The target was a DUF7803 domain-containing protein from Mesangiospermae.

Target sequence: MDVDSQPTMEETILVGDDLMMGLPSPVIPQEIASHVLQGVDLCDGILRNLFLCLQINDIEPFCQDELALYRQCAEKRDKELRQRLQDSERKLGLSMPLDQAKERAGQLESEVTSLERRLILASGIEGIEGFRQRWSLHGRLTDTKRRLESLKLGMENRKEDEPSKSPTRKRWFFW

Starting binder sequence: MRRRRRRGISKEDLRRRAEQVARAIVNIIFEADEIMDWVHESEIDEEMRELIAGIKKVLKRYIRKLREIIEELEEQ

In silico complex, binder last:
């Protein structure tokens, strides 16, 4: 256990709620990653410009323009990725075999439960490590819930192709 | 040597700007791990991996310098 490690600036400045200003970049499930990421601008040109600025300049002027440009690009990138994630789950719910769609929904529900438990455990961890874990877990939980909702929406919209079976009715009162 | 362009910033403004920059840099450091995962899961691009790793290293060095500046500004 590394409780005796000296804190870094990132640990000192980021302790507290300042890192909860927005969602982290989304985690992309491996099985749909190539489809979701295809053709998306990863902001690599802007990241290269930021890298050059940091190598050339001392702390002043802090490369603030390059940082702002990256934040703007990253927000647009992440919004598009999240939209593609939700669209992919909705399409899977609509088109994959219903028993497989239900199995996938169960997997996502299990992941939601796991992330909620991990968030509770992370609330007991102090300092930047606890904040970093809560920020990452909150983002993953939010995204996983949205994926689950999108998958279920797709499953509901397939009713025209696979009529549901009626549940068994209680018959005690009629005999 | 002359430094006339820098007299427009107070110590408090400089500290506030350094803290804002440090927060933005730490966010990028955390996001770099996810971007690296994206590169690994779609198409491996050695040039992109090297860029992300280089950016993380440079950003961690700049965070240390920012800490020194902020601590100096707090000593009054």
């Amino acid at each position: 256990m590394d409780v005796d490690s000296q804190p870094t600036m990132e640990e000192t400045i980021l302790v507290g709620d300042d890192l909860m200003m927005g969602l982290p970049s989304p985690v992309i499930p491996q099985e749909i990653a190539s489809h979701v990421l295809q053709g998306v601008d990863l902001c690599d040109g802007i990241l290269r410009n930021l890298f050059l600025c940091l190598q050339i300049n001392d702390i002043e002027p802090f490369c603030q323009d390059e940082l702002a440009l990256y934040r703007q690009c990253a927000e647009k990138r992440d919004k598009e990725l999240r939209q593609r994630l939700q669209d992919s789950e909705r399409k899977l719910g609509l088109s994959m075999p219903l028993d497989q769609a239900k199995e996938r929904a169960g997997q996502l529900e299990s992941e939601v439960t796991s992330l909620e438990r991990r968030l509770i455990l992370a609330s007991g961890i102090e300092g930047i490590e606890g904040f970093r874990q809560r920020w990452s877990l909150h983002g993953r939980l939010t995204d996983t819930k949205r994926r689950l909702e999108s998958l279920k929406l797709g499953m509901e919209n397939r009713k025209e192709d696979e009529p549901s079976k009626s549940p068994t009715r209680k018959r005690w009162f009629f005999w | 040597m002359r430094r006339r362009r820098r007299r427009g910033i107070s110590k408090e403004d400089l500290r506030r700007r350094a803290e804002q920059v440090a927060r933005a840099i730490v966010n990028i450091i955390f996001e770099a791990d996810e971007i690296m995962d994206w590169v690994h899961e779609s198409e491996i691009d050695e040039e992109m991996r090297e860029l992300i790793a280089g950016i993380k290293k440079v950003l961690k060095r700049y965070i240390r310098k920012l800490r020194e500046i902020i601590e100096e500004l707090e000593e009054q």

All structures and outcomes below were computed rather than measured, and real binding may differ.

A to S at position 24 with I to L at 28, against the parent sequence, was a tie in predicted binding. The binder's S24 gained a backbone hydrogen bond with target R71, and its L28 lay against target Y70, as the isoleucine had. Binder I25 reached target F62 while binder L66 left it. Neither edit was kept.

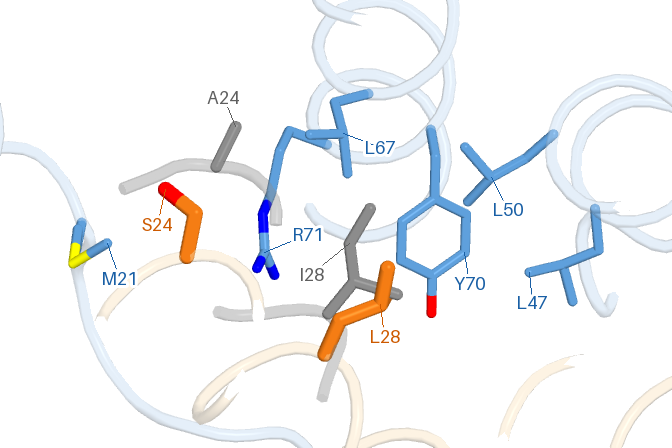
The edits at 24 and 28 near target L67, Y70 and R71, with old side chains gray, new ones orange and target residues blue. Each close-up shows one of several predicted models, with close polar atoms joined by dashes; only those that persist from model to model count as bonds in the text.

The next variant combined E to R at position 19, R to K at 23, E to M at 34 and K to E at 60. Predicted affinity was neither raised nor lowered. The binder shifted, placing its R19 against target I13, K23 against target L19 and M34 against target S25 and V27. Position 60 stayed out of contact, and binder S42 lost target L37. The parent sequence stood.

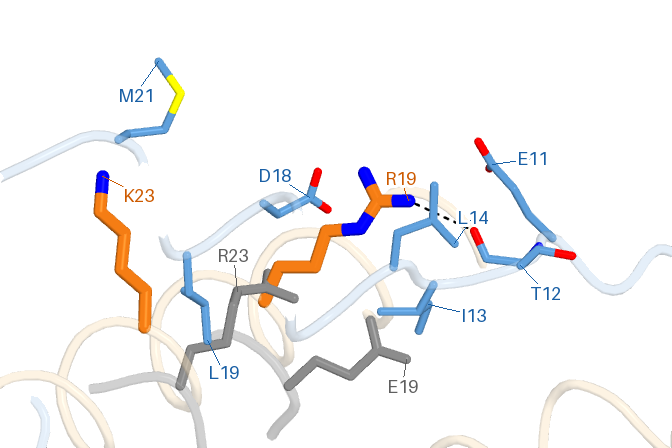
E to R at 19 and R to K at 23, near target I13, D18 and L19.

With I to L at position 28 and I to Y at 29, predicted affinity rose. The binder's L28 now touched target L50 as well as Y70, and binder L51 gained target L47. Broader nonpolar packing may have helped, but the same leucine had appeared in a tie, and binder Y29 found no steady partner, so neither edit could take sole credit. This became the parent sequence.

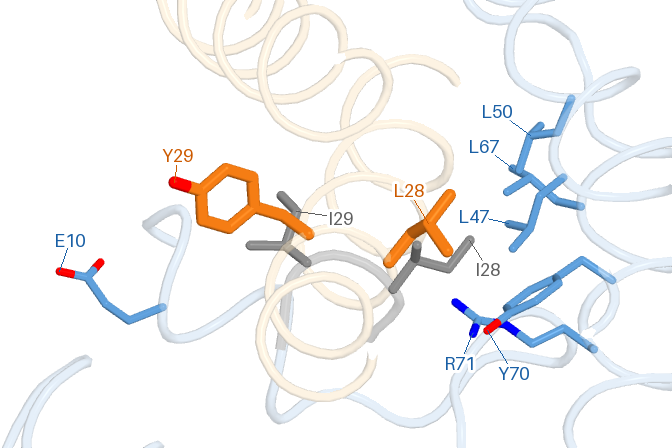
I to L at 28 and I to Y at 29, with target L50, L67 and Y70.

Together, R to I at position 2, R to H at 5, G to M at 54 and I to L at 55 strengthened the predicted association. Positions 2 and 5 remained clear of the target. In the binder's third helix, M54 packed against target F51, which glycine had only grazed, and L55 kept that ring while giving up target L47. Better coverage of the ring by a flexible, nonpolar chain was a plausible cause. All four edits were carried forward.

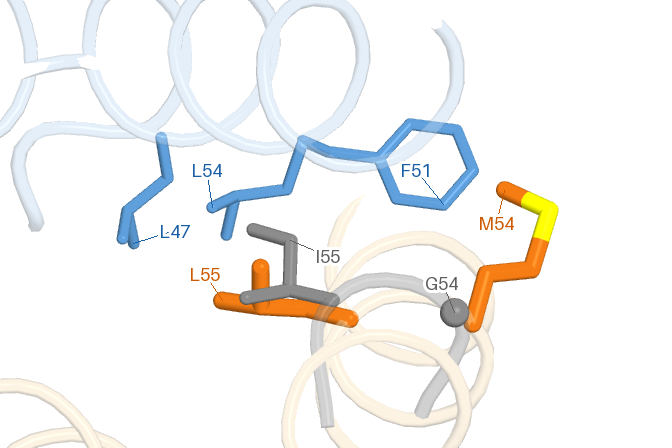
G to M at 54 and I to L at 55, beside target L47, F51 and L54.

In the variant with I to V at position 25, E to K at 34, S to D at 42 and L to H at 66, the binder's modelled hold was much weaker. In a shifted pose, its K34 rested on target S25, but positions 25, 42 and 66 lost target L67, L37 and I59, respectively. Shorter or more polar side chains probably suited these nonpolar partners poorly. The edits were dropped.

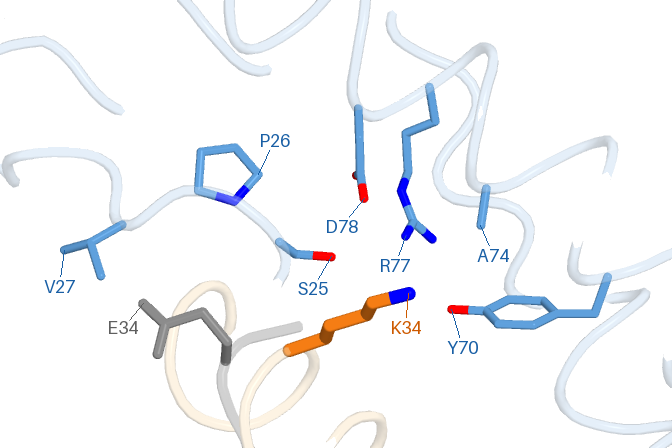
E to K at 34, near target S25, P26 and V27.

For S to V at position 42, V to K at 58 and L to M at 59, predicted affinity was greatly diminished. Binder V42 retained target L37, and binder M59 only brushed target L54. Binder K58 still met target F51 and L54 and added Q55, but a charge on that hydrophobic patch may have been costly. The pose moved, separating binder I44 from target L42 and binder L66 from target I59. The parent sequence was retained.

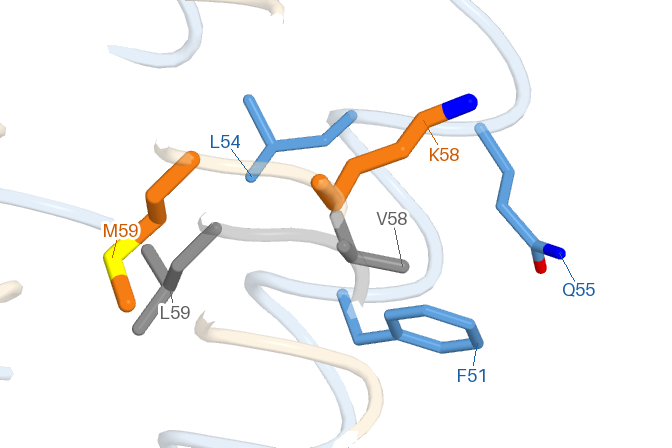
V to K at 58 and L to M at 59, beside target F51, L54 and Q55.

Setting M to Q at position 1, A to G at 22 and 24, and L to K at 51 against the parent sequence gave the parent a large predicted advantage. The leucine had spanned target L47, R48 and F51, whereas the lysine kept only F51. The other edited residues made glancing contact at most, and the shifted binder lost the hydrogen bond from its E31 to target Y70. Both the lost packing and helix loosening by glycine could have contributed.

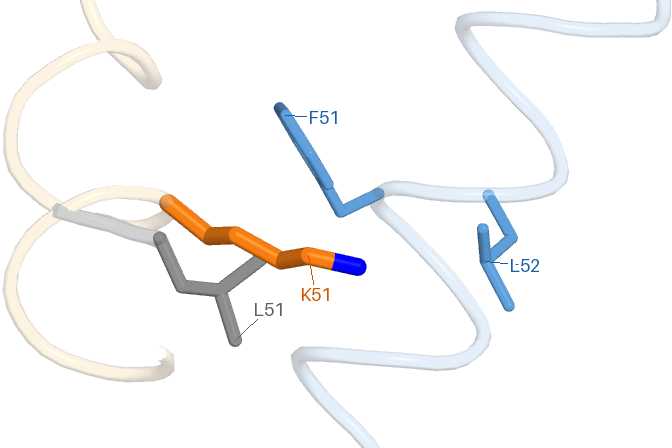
L to K at 51 near target F51 and L52, with the old binder laid onto the new pose.

Q to A at position 20, I to V at 35 and L to F at 55 came next, and expected affinity was sharply lowered. No reliable binding arrangement emerged, so contacts could not explain the result. Binder Q20 and I35 had touched the target only lightly, while binder L55 had packed against target F51, where a rigid ring may have fitted badly. The variant was discarded.

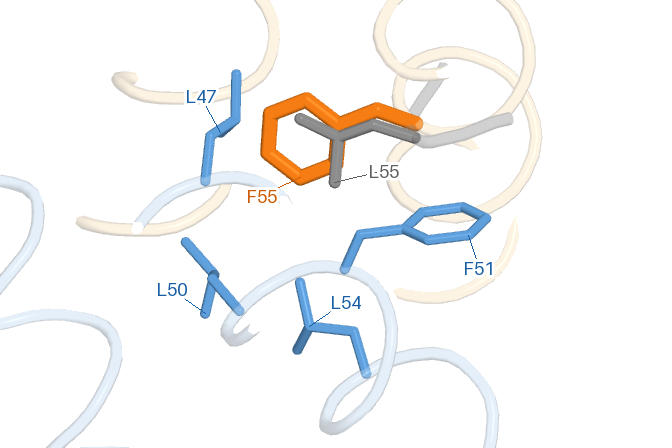
L to F at 55, near target L47, L50, F51 and L54.

With R to Y at position 6, F to E at 30 and Y to K at 62, predicted affinity rose greatly. Binder Y6 had no steady partner. Where phenylalanine had only grazed target R132, binder E30 formed a salt bridge with it, packed on target W135 and hydrogen-bonded to target S136. Binder K62 gave up the tyrosine's packing on target I59 but kept L54, hydrogen-bonded to the target backbone at L54 and N57, and paired with target D58. Complementary charges at both sites likely helped, though their shares were not separated. This became the parent sequence.

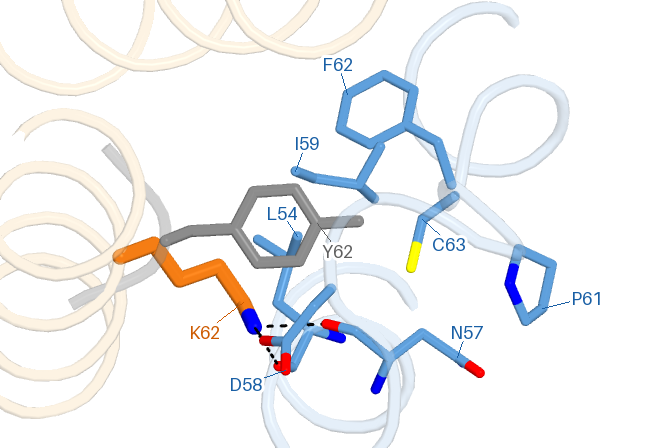
Y to K at 62, near target L54, N57, D58 and I59.

The combination of R to K at position 16, R to Q at 17, I to V at 44 and M to Y at 54 greatly weakened the predicted association. The binder's arginines had formed salt bridges with target E10 and E60, and R17 had also lain along target M9, I13 and I59. All these contacts disappeared, suggesting that arginine's reach mattered. Binder V44 lost target L42, although binder Y54 still met target F51. None of the edits was kept.

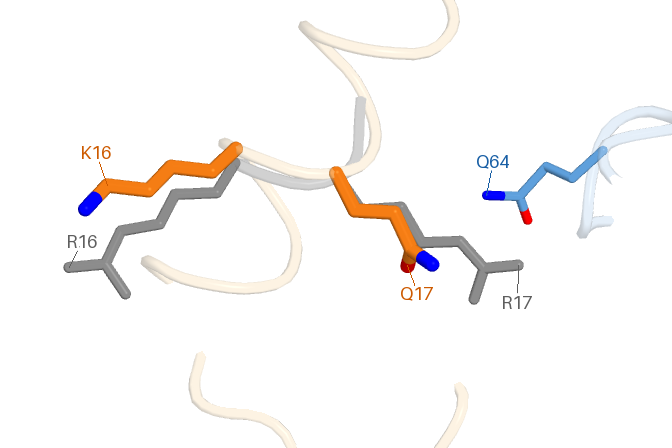
R to K at 16 and R to Q at 17 with target Q64, the old binder laid onto the new pose.

In the variant with E to I at position 34 and V to P at 39, the computed hold was weaker. Binder I34 kept target S25 and V27 but lost P26, while binder P39 gained target I28, Q30 and A33. The pose shifted, and binder I25 left target F62. Proline cannot donate a backbone hydrogen bond and may have distorted the second helix. The parent sequence stood.

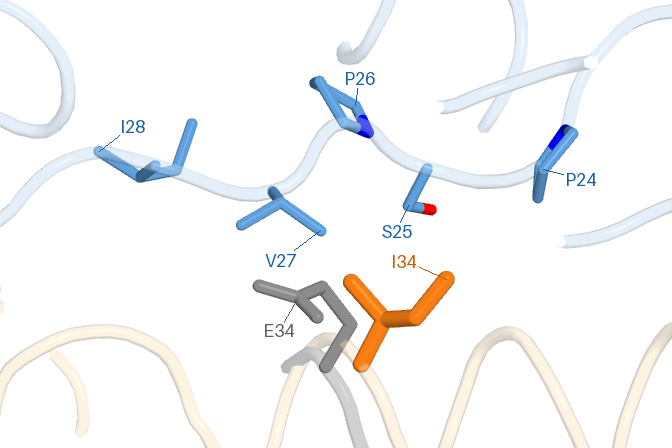
E to I at 34, beside target S25, P26 and V27.

For R to K at position 17, N to V at 27 and V to P at 39, predicted affinity was diminished. Binder K17 lost the salt bridge to target E60 and only brushed target I13, despite keeping its charge. Binder V27 added target F131 to its contact with W135. The proline made the same contacts as before, but binder W38 lost target S25 and P26, again consistent with a disturbed helix. The edits were set aside.

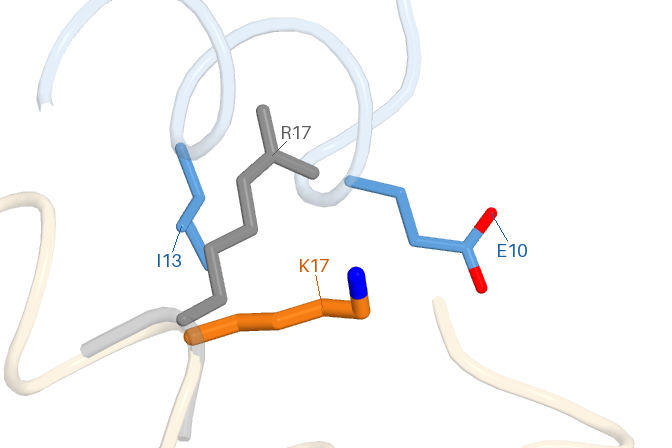
R to K at 17 near target E10 and I13, with the old binder laid onto the new pose.

D to S at position 13, E to D at 19, I to T at 44 and L to V at 51 left a large predicted advantage with the parent sequence. Positions 13 and 19 were marginal contacts at most. In a shifted pose, binder T44 lost target L42, and binder V51 kept target R48 but lost D44, L47 and F51. The smaller side chains apparently covered too little surface.

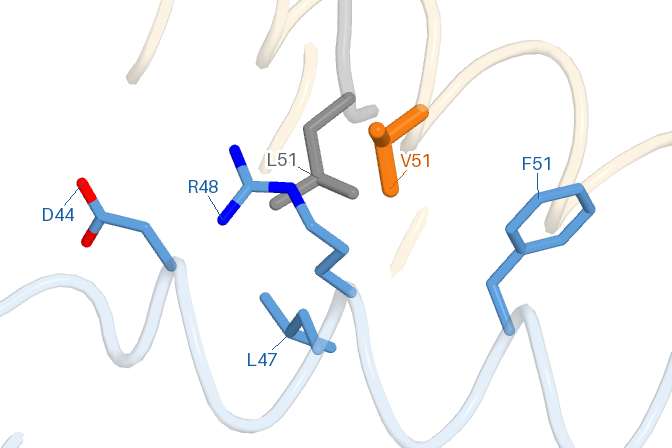
L to V at 51, near target D44, L47, R48 and F51.

Another variant carried I to E at position 25, E to Y at 30, L to Y at 59 and K to Y at 65. Predicted affinity was greatly lowered, and the binder could not be placed with confidence. The edits removed the binder's charged partners for target R132 and D58 and put an acid where isoleucine had met target F62. Any of these might have hurt, and the parent sequence was retained.

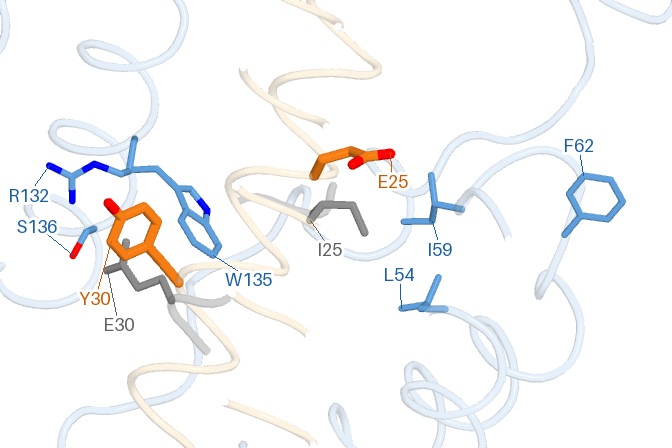
I to E at 25 and E to Y at 30, with target F62, R132, W135 and S136.

With V to Y at position 21, I to E at 35 and M to W at 54, expected affinity fell steeply. No dependable pose was found, leaving the cause uncertain. Large rings may have crowded target F62 and F51, which binder V21 and M54 had contacted, and the new acid replaced a nonpolar residue near target L47 and Y70. The variant was not kept.

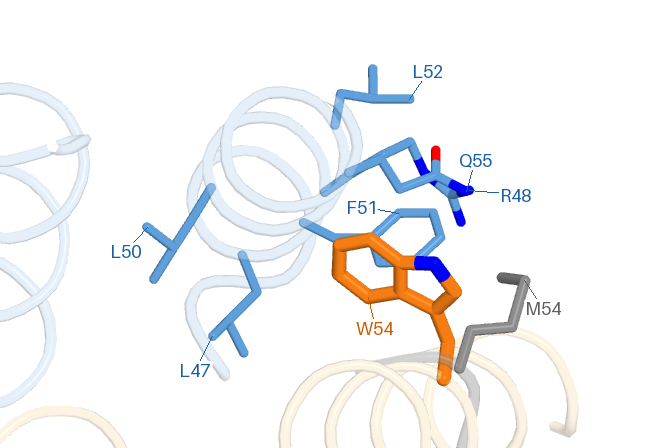
M to W at 54 near target L47, L50 and F51, with the variant laid onto the earlier design's pose.

The best design was the parent sequence that introduced binder Y6, E30 and K62. Its modelled interface was confident, and it was predicted to bind far better than the starting binder.

Final binder sequence: MIRRHYRGISKEDLRRRAEQVARAIVNLYEEADEIMDWVHESEIDEEMRELIAMLKKVLKRKIRKLREIIEELEEQ

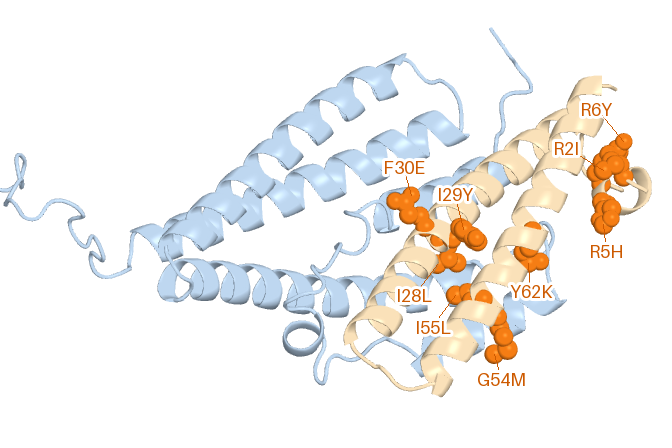
The final complex, with the target pale blue, the binder pale orange and side chains that differ from the start as orange spheres.

The predictions favored a broad nonpolar face on the binder's second and third helices. Binder L51, M54, L55 and V58 surrounded target F51. Binder V21 and I25 met target F62, binder L28 met target L50, L67 and Y70, and binder I44 and L66 covered target L42 and I59. Binder W38, never edited, reached from target S25 and P26 to L37, L42, R77 and L81. Around this face, the favored charges were arginines at 16 and 17 for target E10 and E60, glutamate at 30 for target R132, and lysines at 62 and 65 for target D58.

Because edits always came in groups, the cautions are inferences. The predictions disfavored variants with charges at binder positions 25, 35, 51 or 58, smaller side chains at 25, 44 or 51, aromatic rings at 21, 54 or 55, replacements for arginine at 17, or proline at 39.